A nanobody against an ACT domain-containing protein from Peptoclostridium

The nanobody covered a helix and a neighbouring strand on its target, an ACT domain-containing protein from Peptoclostridium. The helix offered a largely hydrophobic face with a prominent arginine, and the strand offered backbone groups for hydrogen bonding.

Target sequence: MERMLSLKVESGMETLLRVVGVLRRKEFDIKNLQMDFSQCGGSSLLITLNDSEKQGLKQAIKQMEKLVDVYEITEFKGEN

Starting nanobody: QVQLQESGGGLVQAGSSLRLACAATGSILSILEMGWYRQAPGKQRGMVAIIELFGDIDYADSVKGRFTISRDNAKNTVYLQMNSLKPEDTATYYCHAQALIQVGGTITMYDYWGQGTQVTVSS

Predicted starting complex, target first:
């Protein structure tokens, strides 16, 4: 089972790269990343992580919640 | 369409140096990670050196102090300076990149691999 993050972001590329930066600095390995832009609002960002057992994801989420234009972070398990 | 082009391989004597280059071409929005893996016949492909988006670098223990990775962001190119080469460094060296690609309203991450360049180190 893979761990997945779903995020809403208001800005484009810069905010996405900062989210990636947080995850990489906490040594989470990103398997997949997809962001869909919305014309009427924020973008949806879906991130799949390789290491389903690595600790510290909750702290990474807290750090990402402090970023400008990042909100509605949901962790869930996805099919491999 | 994204392509990775490796160059700089060859046959050299132990103790020599080589410099590999890998250029990424195509419609690339951003490169999250880029670097080098190697594979000897009958072995699994293993990491040699990678450089990440914000400049963090990781090396395999077997090459630390001998190999140096660097990047030219303007050209989407990474280099591997290989000094003090040993026969055990003999392998096919593959460039790898994790890149963000935009198609319409969607940005997706993909992994890309080069075709490989042979490095052979003789005694």
């Amino acid at each position: 089972m893979e761990r997945m993050l779903s995020l809403k972001v208001e800005s484009g590329m810069e905010t996405l790269l900062r989210v990636v930066g947080v995850l990489r600095r906490k040594e989470f390995d990103i398997k997949n990343l997809q962001m869909d832009f919305s014309q009427c609002g924020g973008s949806s960002l879906l991130i799949t992580l390789n290491d389903s057992e690595k600790q510290g994801l909750k702290q990474a989420i807290k750090q990402m919640e402090k970023l400008v234009d990042v909100y509605e972070i949901t962790e869930f398990k996805g099919e491999n | 369409q994204v392509q990775l082009q490796e160059s700089g391989g060859g046959l050299v004597q132990a103790g020599s140096s080589l410099r590999l280059a890998c250029a990424a071409t195509g419609s690339i929005l951003s490169i999250l990670e880029m670097g080098w893996y190697r594979q000897a016949p009958g072995k699994q492909r293993g990491m040699v050196a990678i450089i990440e988006l914000f400049g963090d670098i990781d090396y395999a223990d077997s090459v630390k102090g001998r190999f140096t990775i660097s990047r030219d962001n303007a050209k989407n190119t990474v280099y591997l300076q290989m000094n003090s080469l040993k026969p055990e460094d003999t392998a096919t060296y593959y460039c790898h990149a994790q890149a963000l690609i935009q198609v319409g309203g969607t940005i997706t991450m993909y992994d890309y691999w080069g075709q490989g360049t042979q490095v052979t180190v003789s005694s």

Residues are numbered sequentially along each chain, not by an antibody scheme. At the start, the binder's CDR1 and CDR2 lay against the target helix from Met13 to Arg24, while CDR3 touched the helix and ran along the strand from Lys31 to Phe37. All structures and binding outcomes here were predicted by computer, not measured. Each variant was made by editing the current lead, the best nanobody so far, and was compared with it.

1. Changing aspartate 58 to asparagine in CDR2 was predicted to leave binding essentially unchanged. Neither side chain kept up a contact with the target, which probably explains why the charge mattered so little. The starting design remained the current lead.

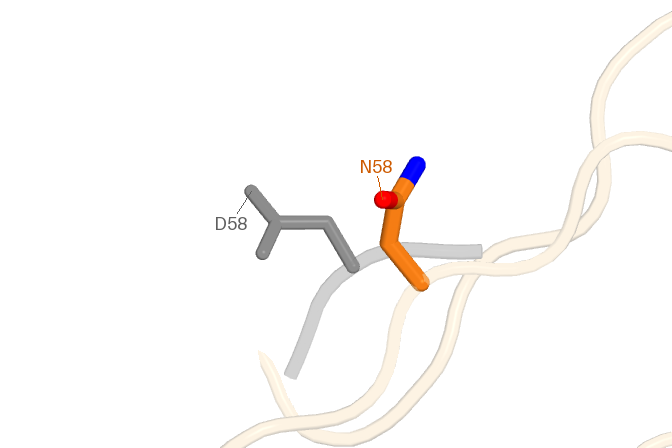
Aspartate 58 to asparagine, with no target residue near enough to draw; close-ups show the old side chain in gray, the new one in orange and target residues in blue. Throughout, dashed lines are the polar contacts of just the one model drawn; the text counts only contacts that most of the models share.

2. Shortening glutamate 52 to aspartate in CDR2 was predicted to improve binding, and this variant became the current lead. Glutamate had formed a salt bridge with the target's Arg24, whereas aspartate only grazed it. The contacts alone did not explain the gain, though the shorter acid may have kept a favorable charge nearby while fitting more easily.

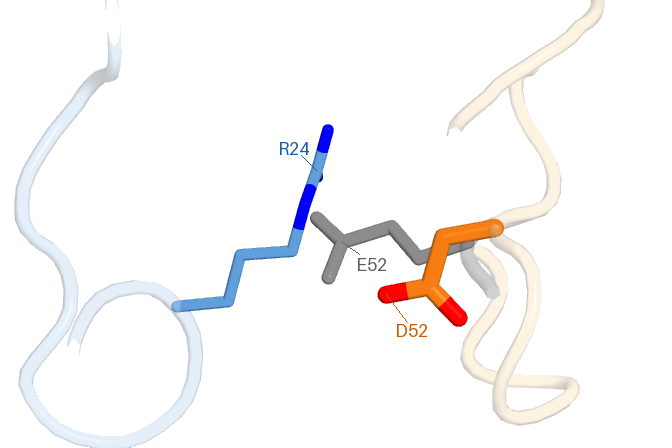
Glutamate 52 to aspartate, with the target's Arg24.

3. In CDR3, isoleucine 107 to leucine was predicted to destabilize the complex severely. Isoleucine had exchanged backbone hydrogen bonding with the target's Met35 and rested against Met35 and Phe37. The variant could not be placed reliably, so its contacts were unknown. Isoleucine's branch near the backbone favors an extended strand and may have supported the pairing. It was retained.

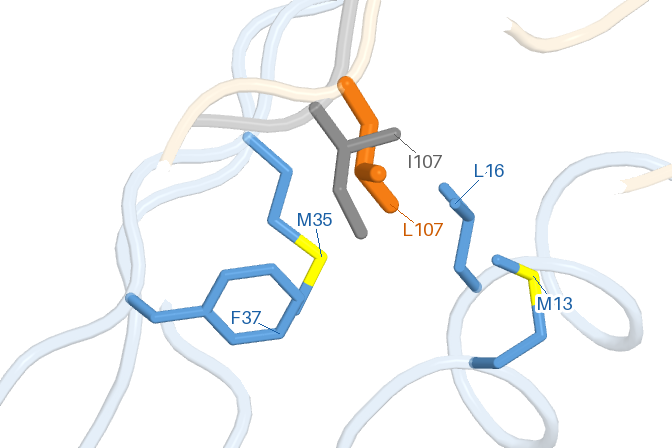
Isoleucine 107 to leucine, with the target's Met13, Leu16, Met35 and Phe37.

4. With aspartate 56 changed to lysine in CDR2, binding was predicted to improve. Aspartate had made no lasting contact, while lysine just reached the target's Arg24 and Glu27. Removing a negative charge near Glu27 may have helped, as may the longer reach. Lys56 joined Asp52 in the current lead.

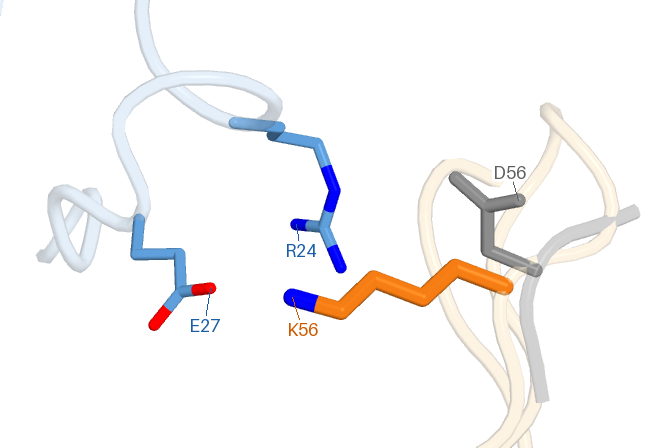
Aspartate 56 to lysine, with the target's Arg24 and Glu27.

5. Returning aspartate 52 to glutamate was predicted to impair binding. In the current lead, aspartate lay against the target's Arg24, and glutamate restored the salt bridge. That bridge apparently did not repay the cost of accommodating a longer side chain, and Asp52 stayed.

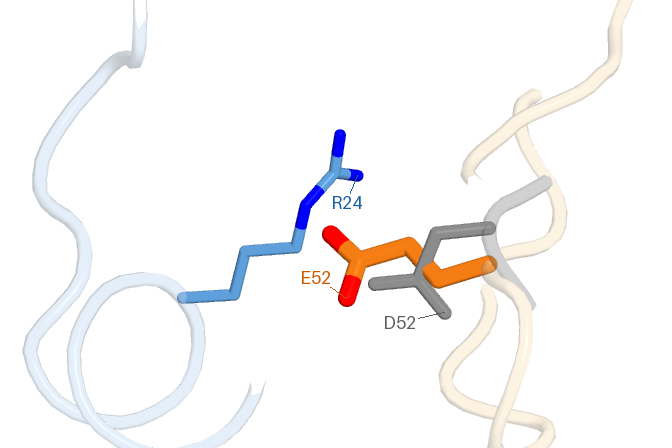
Aspartate 52 to glutamate, with the target's Arg24.

6. Methionine 109 to valine, in CDR3, was predicted to impair binding sharply and was discarded. Methionine had lain across the target's Ile30, Asn32 and Leu33, with its backbone hydrogen-bonded to Leu33. No dependable bound arrangement emerged for the variant. Short, branched valine plausibly could not cover the surface that flexible methionine had reached.

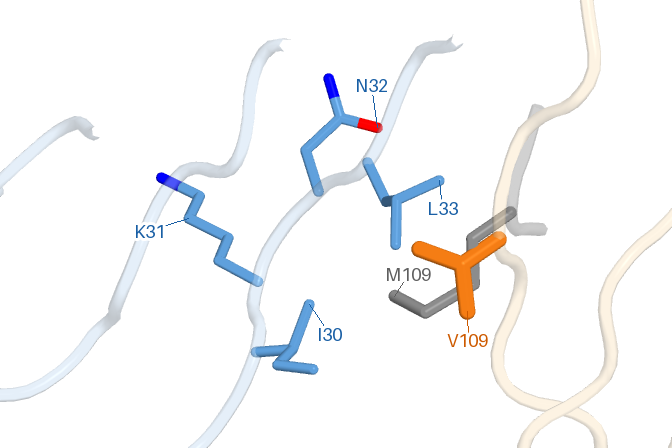
Methionine 109 to valine, with the target's Ile30, Lys31, Asn32 and Leu33.

7. Two CDR1 edits, serine 30 to asparagine and leucine 32 to tyrosine, were together predicted to destabilize the complex greatly. Serine had skimmed the target's Met13 and Leu17, and leucine its Leu17 and Arg24. Asparagine now pressed against Met13, while tyrosine met Val20 and Arg24 and hydrogen-bonded to the arginine. These closer contacts did not account for the loss. Larger polar groups may have crowded the helix, but neither edit could be blamed alone, and both were dropped.

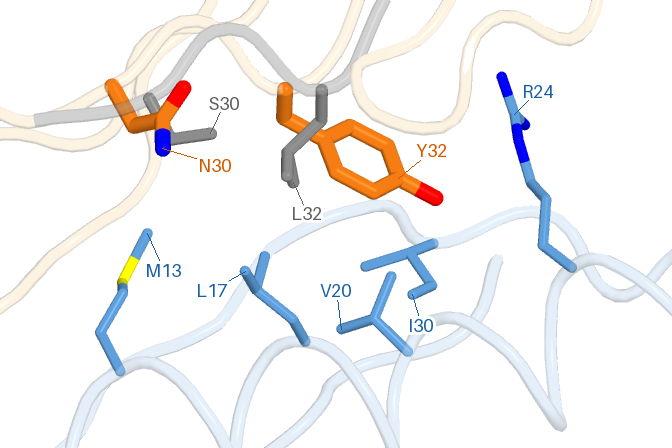
Serine 30 to asparagine and leucine 32 to tyrosine, with the target's Met13, Leu17, Val20, Arg24 and Ile30.

8. Replacing aspartate 52 with serine was predicted to impair binding heavily. Aspartate had leaned on the target's Arg24, but serine held no stable contact. Being short was apparently not enough without the negative charge, so aspartate was kept.

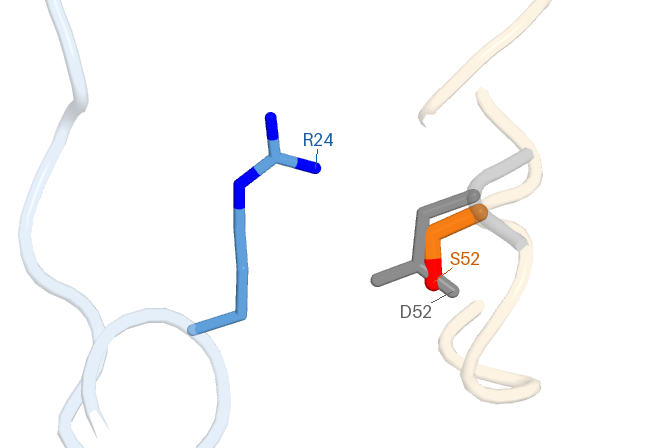
Aspartate 52 to serine, with the target's Arg24.

9. Serine 30 to valine and glutamate 33 to leucine, both in CDR1, were predicted to stabilize the complex. Valine brushed the target's Met13, where serine had brushed Met13 and Leu17. Leucine gave up glutamate's salt bridge with the target's Arg24 and kept only a light touch. Elsewhere, the binder's Leu100 gained contact with Leu16, and its Lys56 settled against Glu27, though close to the like charge of Arg24. A more hydrophobic loop may have seated better on the helix, but the credit could not be divided. Both edits entered the current lead.

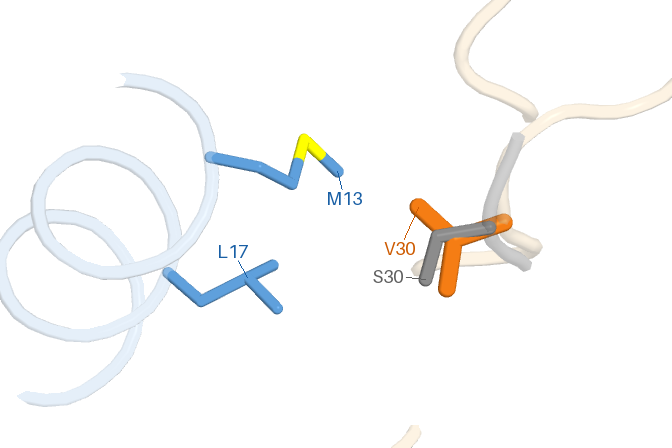
Serine 30 to valine, with the target's Met13 and Leu17.

10. In CDR3, leucine 100 to isoleucine was predicted to impair binding. Leucine had nestled against the target's Met13 and Leu16, whereas isoleucine made only glancing contact with its Leu16 and Leu33. The binder's Leu32 gained contact with Val20, but moving the branch at position 100 probably loosened the fit. Leucine stayed.

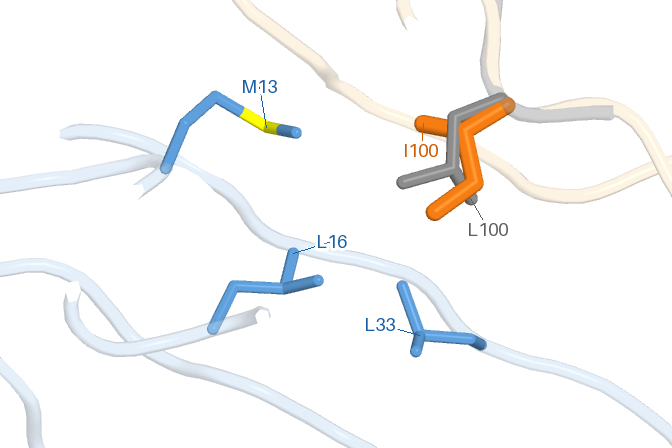
Leucine 100 to isoleucine, with the target's Met13, Leu16 and Leu33.

11. Enlarging isoleucine 107 to phenylalanine was predicted to destabilize the complex and was not adopted. Phenylalanine preserved the backbone bonding to the target's Met35 and the contacts with Met35 and Phe37, and it also reached Met13. The contacts thus gave no clear reason for the loss. Like leucine, however, phenylalanine lacks isoleucine's branch near the backbone, so shape may have mattered more than added surface.

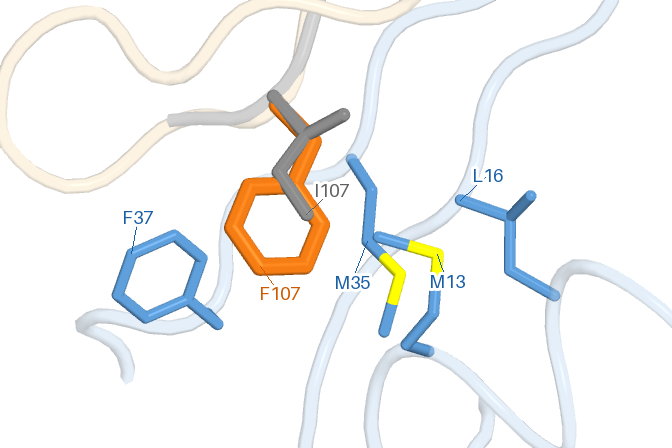
Isoleucine 107 to phenylalanine, with the target's Met13, Leu16, Met35 and Phe37.

12. For aspartate 52 to glutamine, the prediction was greatly impaired binding. In the current lead, aspartate now formed a salt bridge with the target's Arg24, which glutamine scarcely reached. The binder's Phe54 lost its hold on Val20 and Arg24. Its Leu32 backbone and Gln98 gained hydrogen bonds to Arg24, its Leu53 met Leu17, and its Lys56 no longer sat close to the arginine's charge, but these changes did not compensate. Together with serine and glutamate, this suggested a need for both negative charge and short length. Asp52 remained.

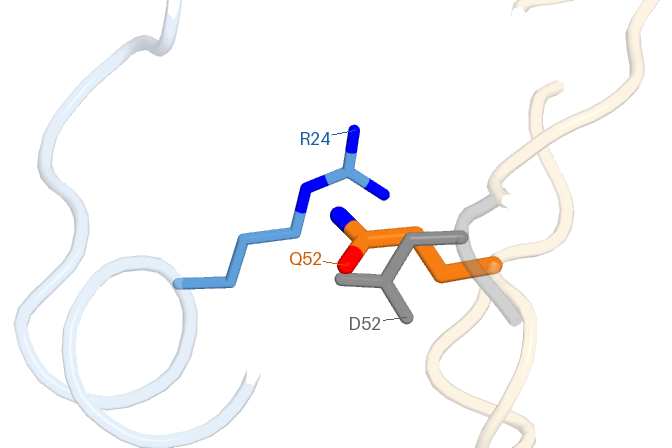
Aspartate 52 to glutamine, with the target's Arg24.

13. Combining aspartate 52 to glutamate with leucine 53 to alanine in CDR2 was predicted to destabilize the complex markedly. Glutamate kept the salt bridge and lay against the target's Arg24, while alanine lost leucine's faint contact with Leu17. The binder's Phe54 traded Arg24 for Leu17, and its Lys56 drew away from Arg24 and Glu27. Glutamate alone had been unfavorable in an earlier lead, so alanine's share was uncertain. Neither edit was kept.

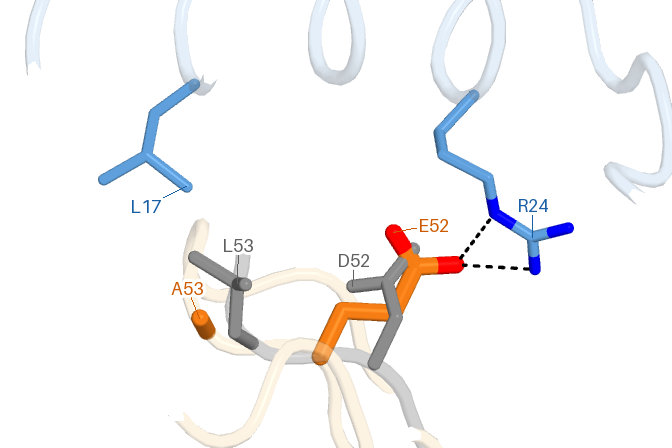
Aspartate 52 to glutamate and leucine 53 to alanine, with the target's Leu17 and Arg24.

14. Leucine 29 to methionine in CDR1, paired with phenylalanine 54 to valine in CDR2, was predicted to impair binding. Methionine met the target's Met13 just as leucine had. Phenylalanine had covered the target's Val20, Gly21 and Arg24, but valine rested on Arg25 instead, while the binder's Val30 and Leu53 picked up Leu17 and Val20, respectively. Glycine leaves room on a helix for a flat ring, so losing that ring was a plausible cause, though it was not isolated. The current lead stood.

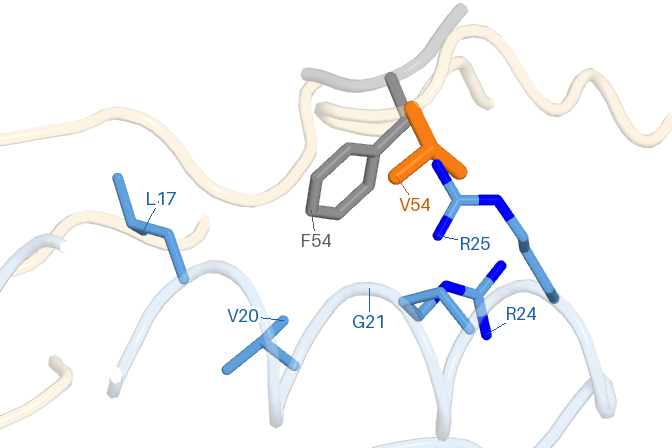
Phenylalanine 54 to valine, with the target's Leu17, Val20, Gly21, Arg24 and Arg25.

15. Lysine 56 to tyrosine was predicted to make little difference to binding. Tyrosine kept the contact with the target's Glu27 without placing a positive charge beside Arg24, and the binder's Leu32 gained contact with Val20. Lysine's earlier benefit therefore probably came from its reach or from removing the acid, more than from its charge. Lys56 was retained.

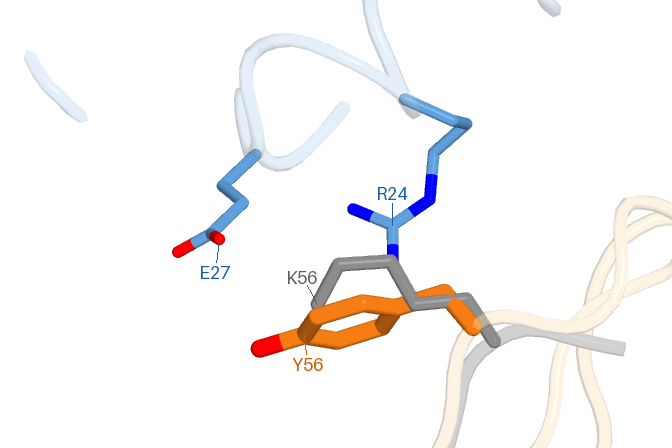
Lysine 56 to tyrosine, with the target's Arg24 and Glu27.

16. Trimming leucine 29 to valine was predicted to leave the complex about as stable. Both side chains lay against the target's Met13, suggesting that a smaller hydrophobic group sufficed here. The current lead kept leucine.

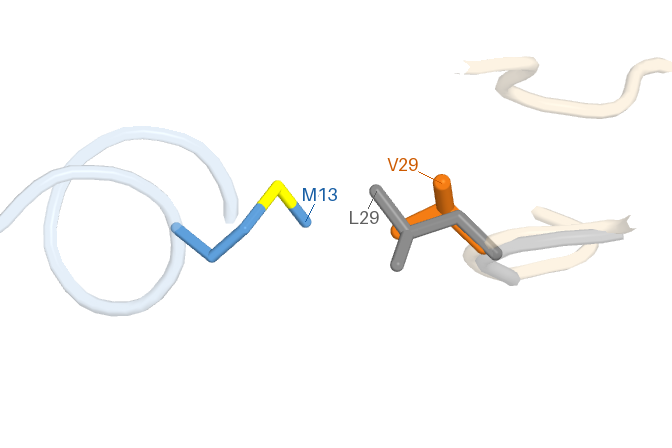
Leucine 29 to valine, with the target's Met13.

17. Changing the binder's leucine 33 to tyrosine was predicted to impair binding severely. Leucine had only grazed the target's Arg24, whereas tyrosine pressed against it and formed a hydrogen bond. Meanwhile, the binder's Lys56 lost contact with Glu27, and its Gln98 lost a hydrogen bond to the backbone of the target's Ile30. The bulky ring may have displaced its neighbours, and the edit was rejected.

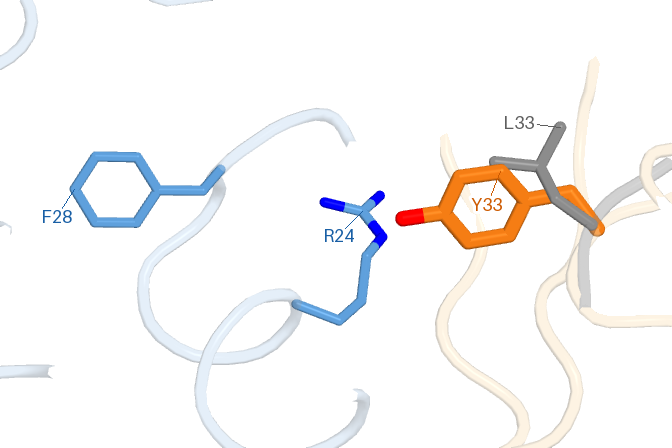
Leucine 33 to tyrosine, with the target's Arg24 and Phe28.

The best design overall was variant 9, carrying serine 30 to valine, glutamate 33 to leucine, glutamate 52 to aspartate and aspartate 56 to lysine. It was predicted to bind far better than the starting nanobody, and its interface was modelled with confidence.

Final nanobody: QVQLQESGGGLVQAGSSLRLACAATGSILVILLMGWYRQAPGKQRGMVAIIDLFGKIDYADSVKGRFTISRDNAKNTVYLQMNSLKPEDTATYYCHAQALIQVGGTITMYDYWGQGTQVTVSS

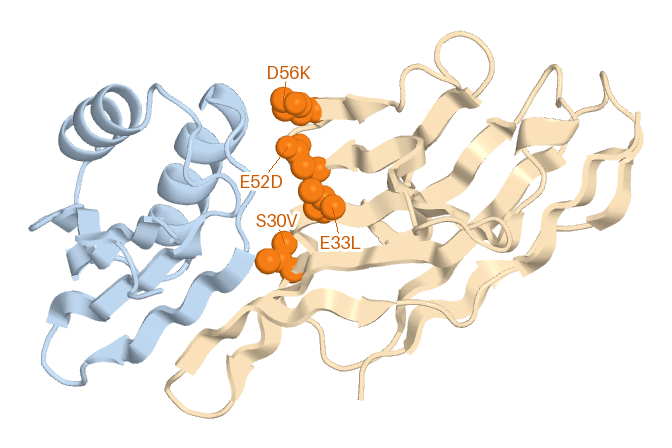
The final complex, with the target in pale blue, the binder in pale orange and side chains that differ from the start as orange spheres.

Along the target's strand, the predictions favored a CDR3 paired backbone to backbone through Gly105, Ile107 and Met109, with branched isoleucine at 107 and long, flexible methionine at 109. The binder's Thr106 and Gln98 added hydrogen bonds to the target's Asp36 and Ile30 backbone, respectively, though neither was varied.

On the helix, the predictions favored hydrophobic cover from the binder: leucine at 100, leucine or valine at 29, the Val30 and Leu33 pair, and probably an aromatic ring at 54 over the target's Gly21. The target's Arg24 was best met by a short acid, aspartate, at binder position 52, and its Glu27 by lysine or tyrosine at 56. The predictions argued against a neutral or longer residue at 52, the tested replacements at 100, 107 and 109, and tyrosine crowded against Arg24 from CDR1, even when it added a hydrogen bond.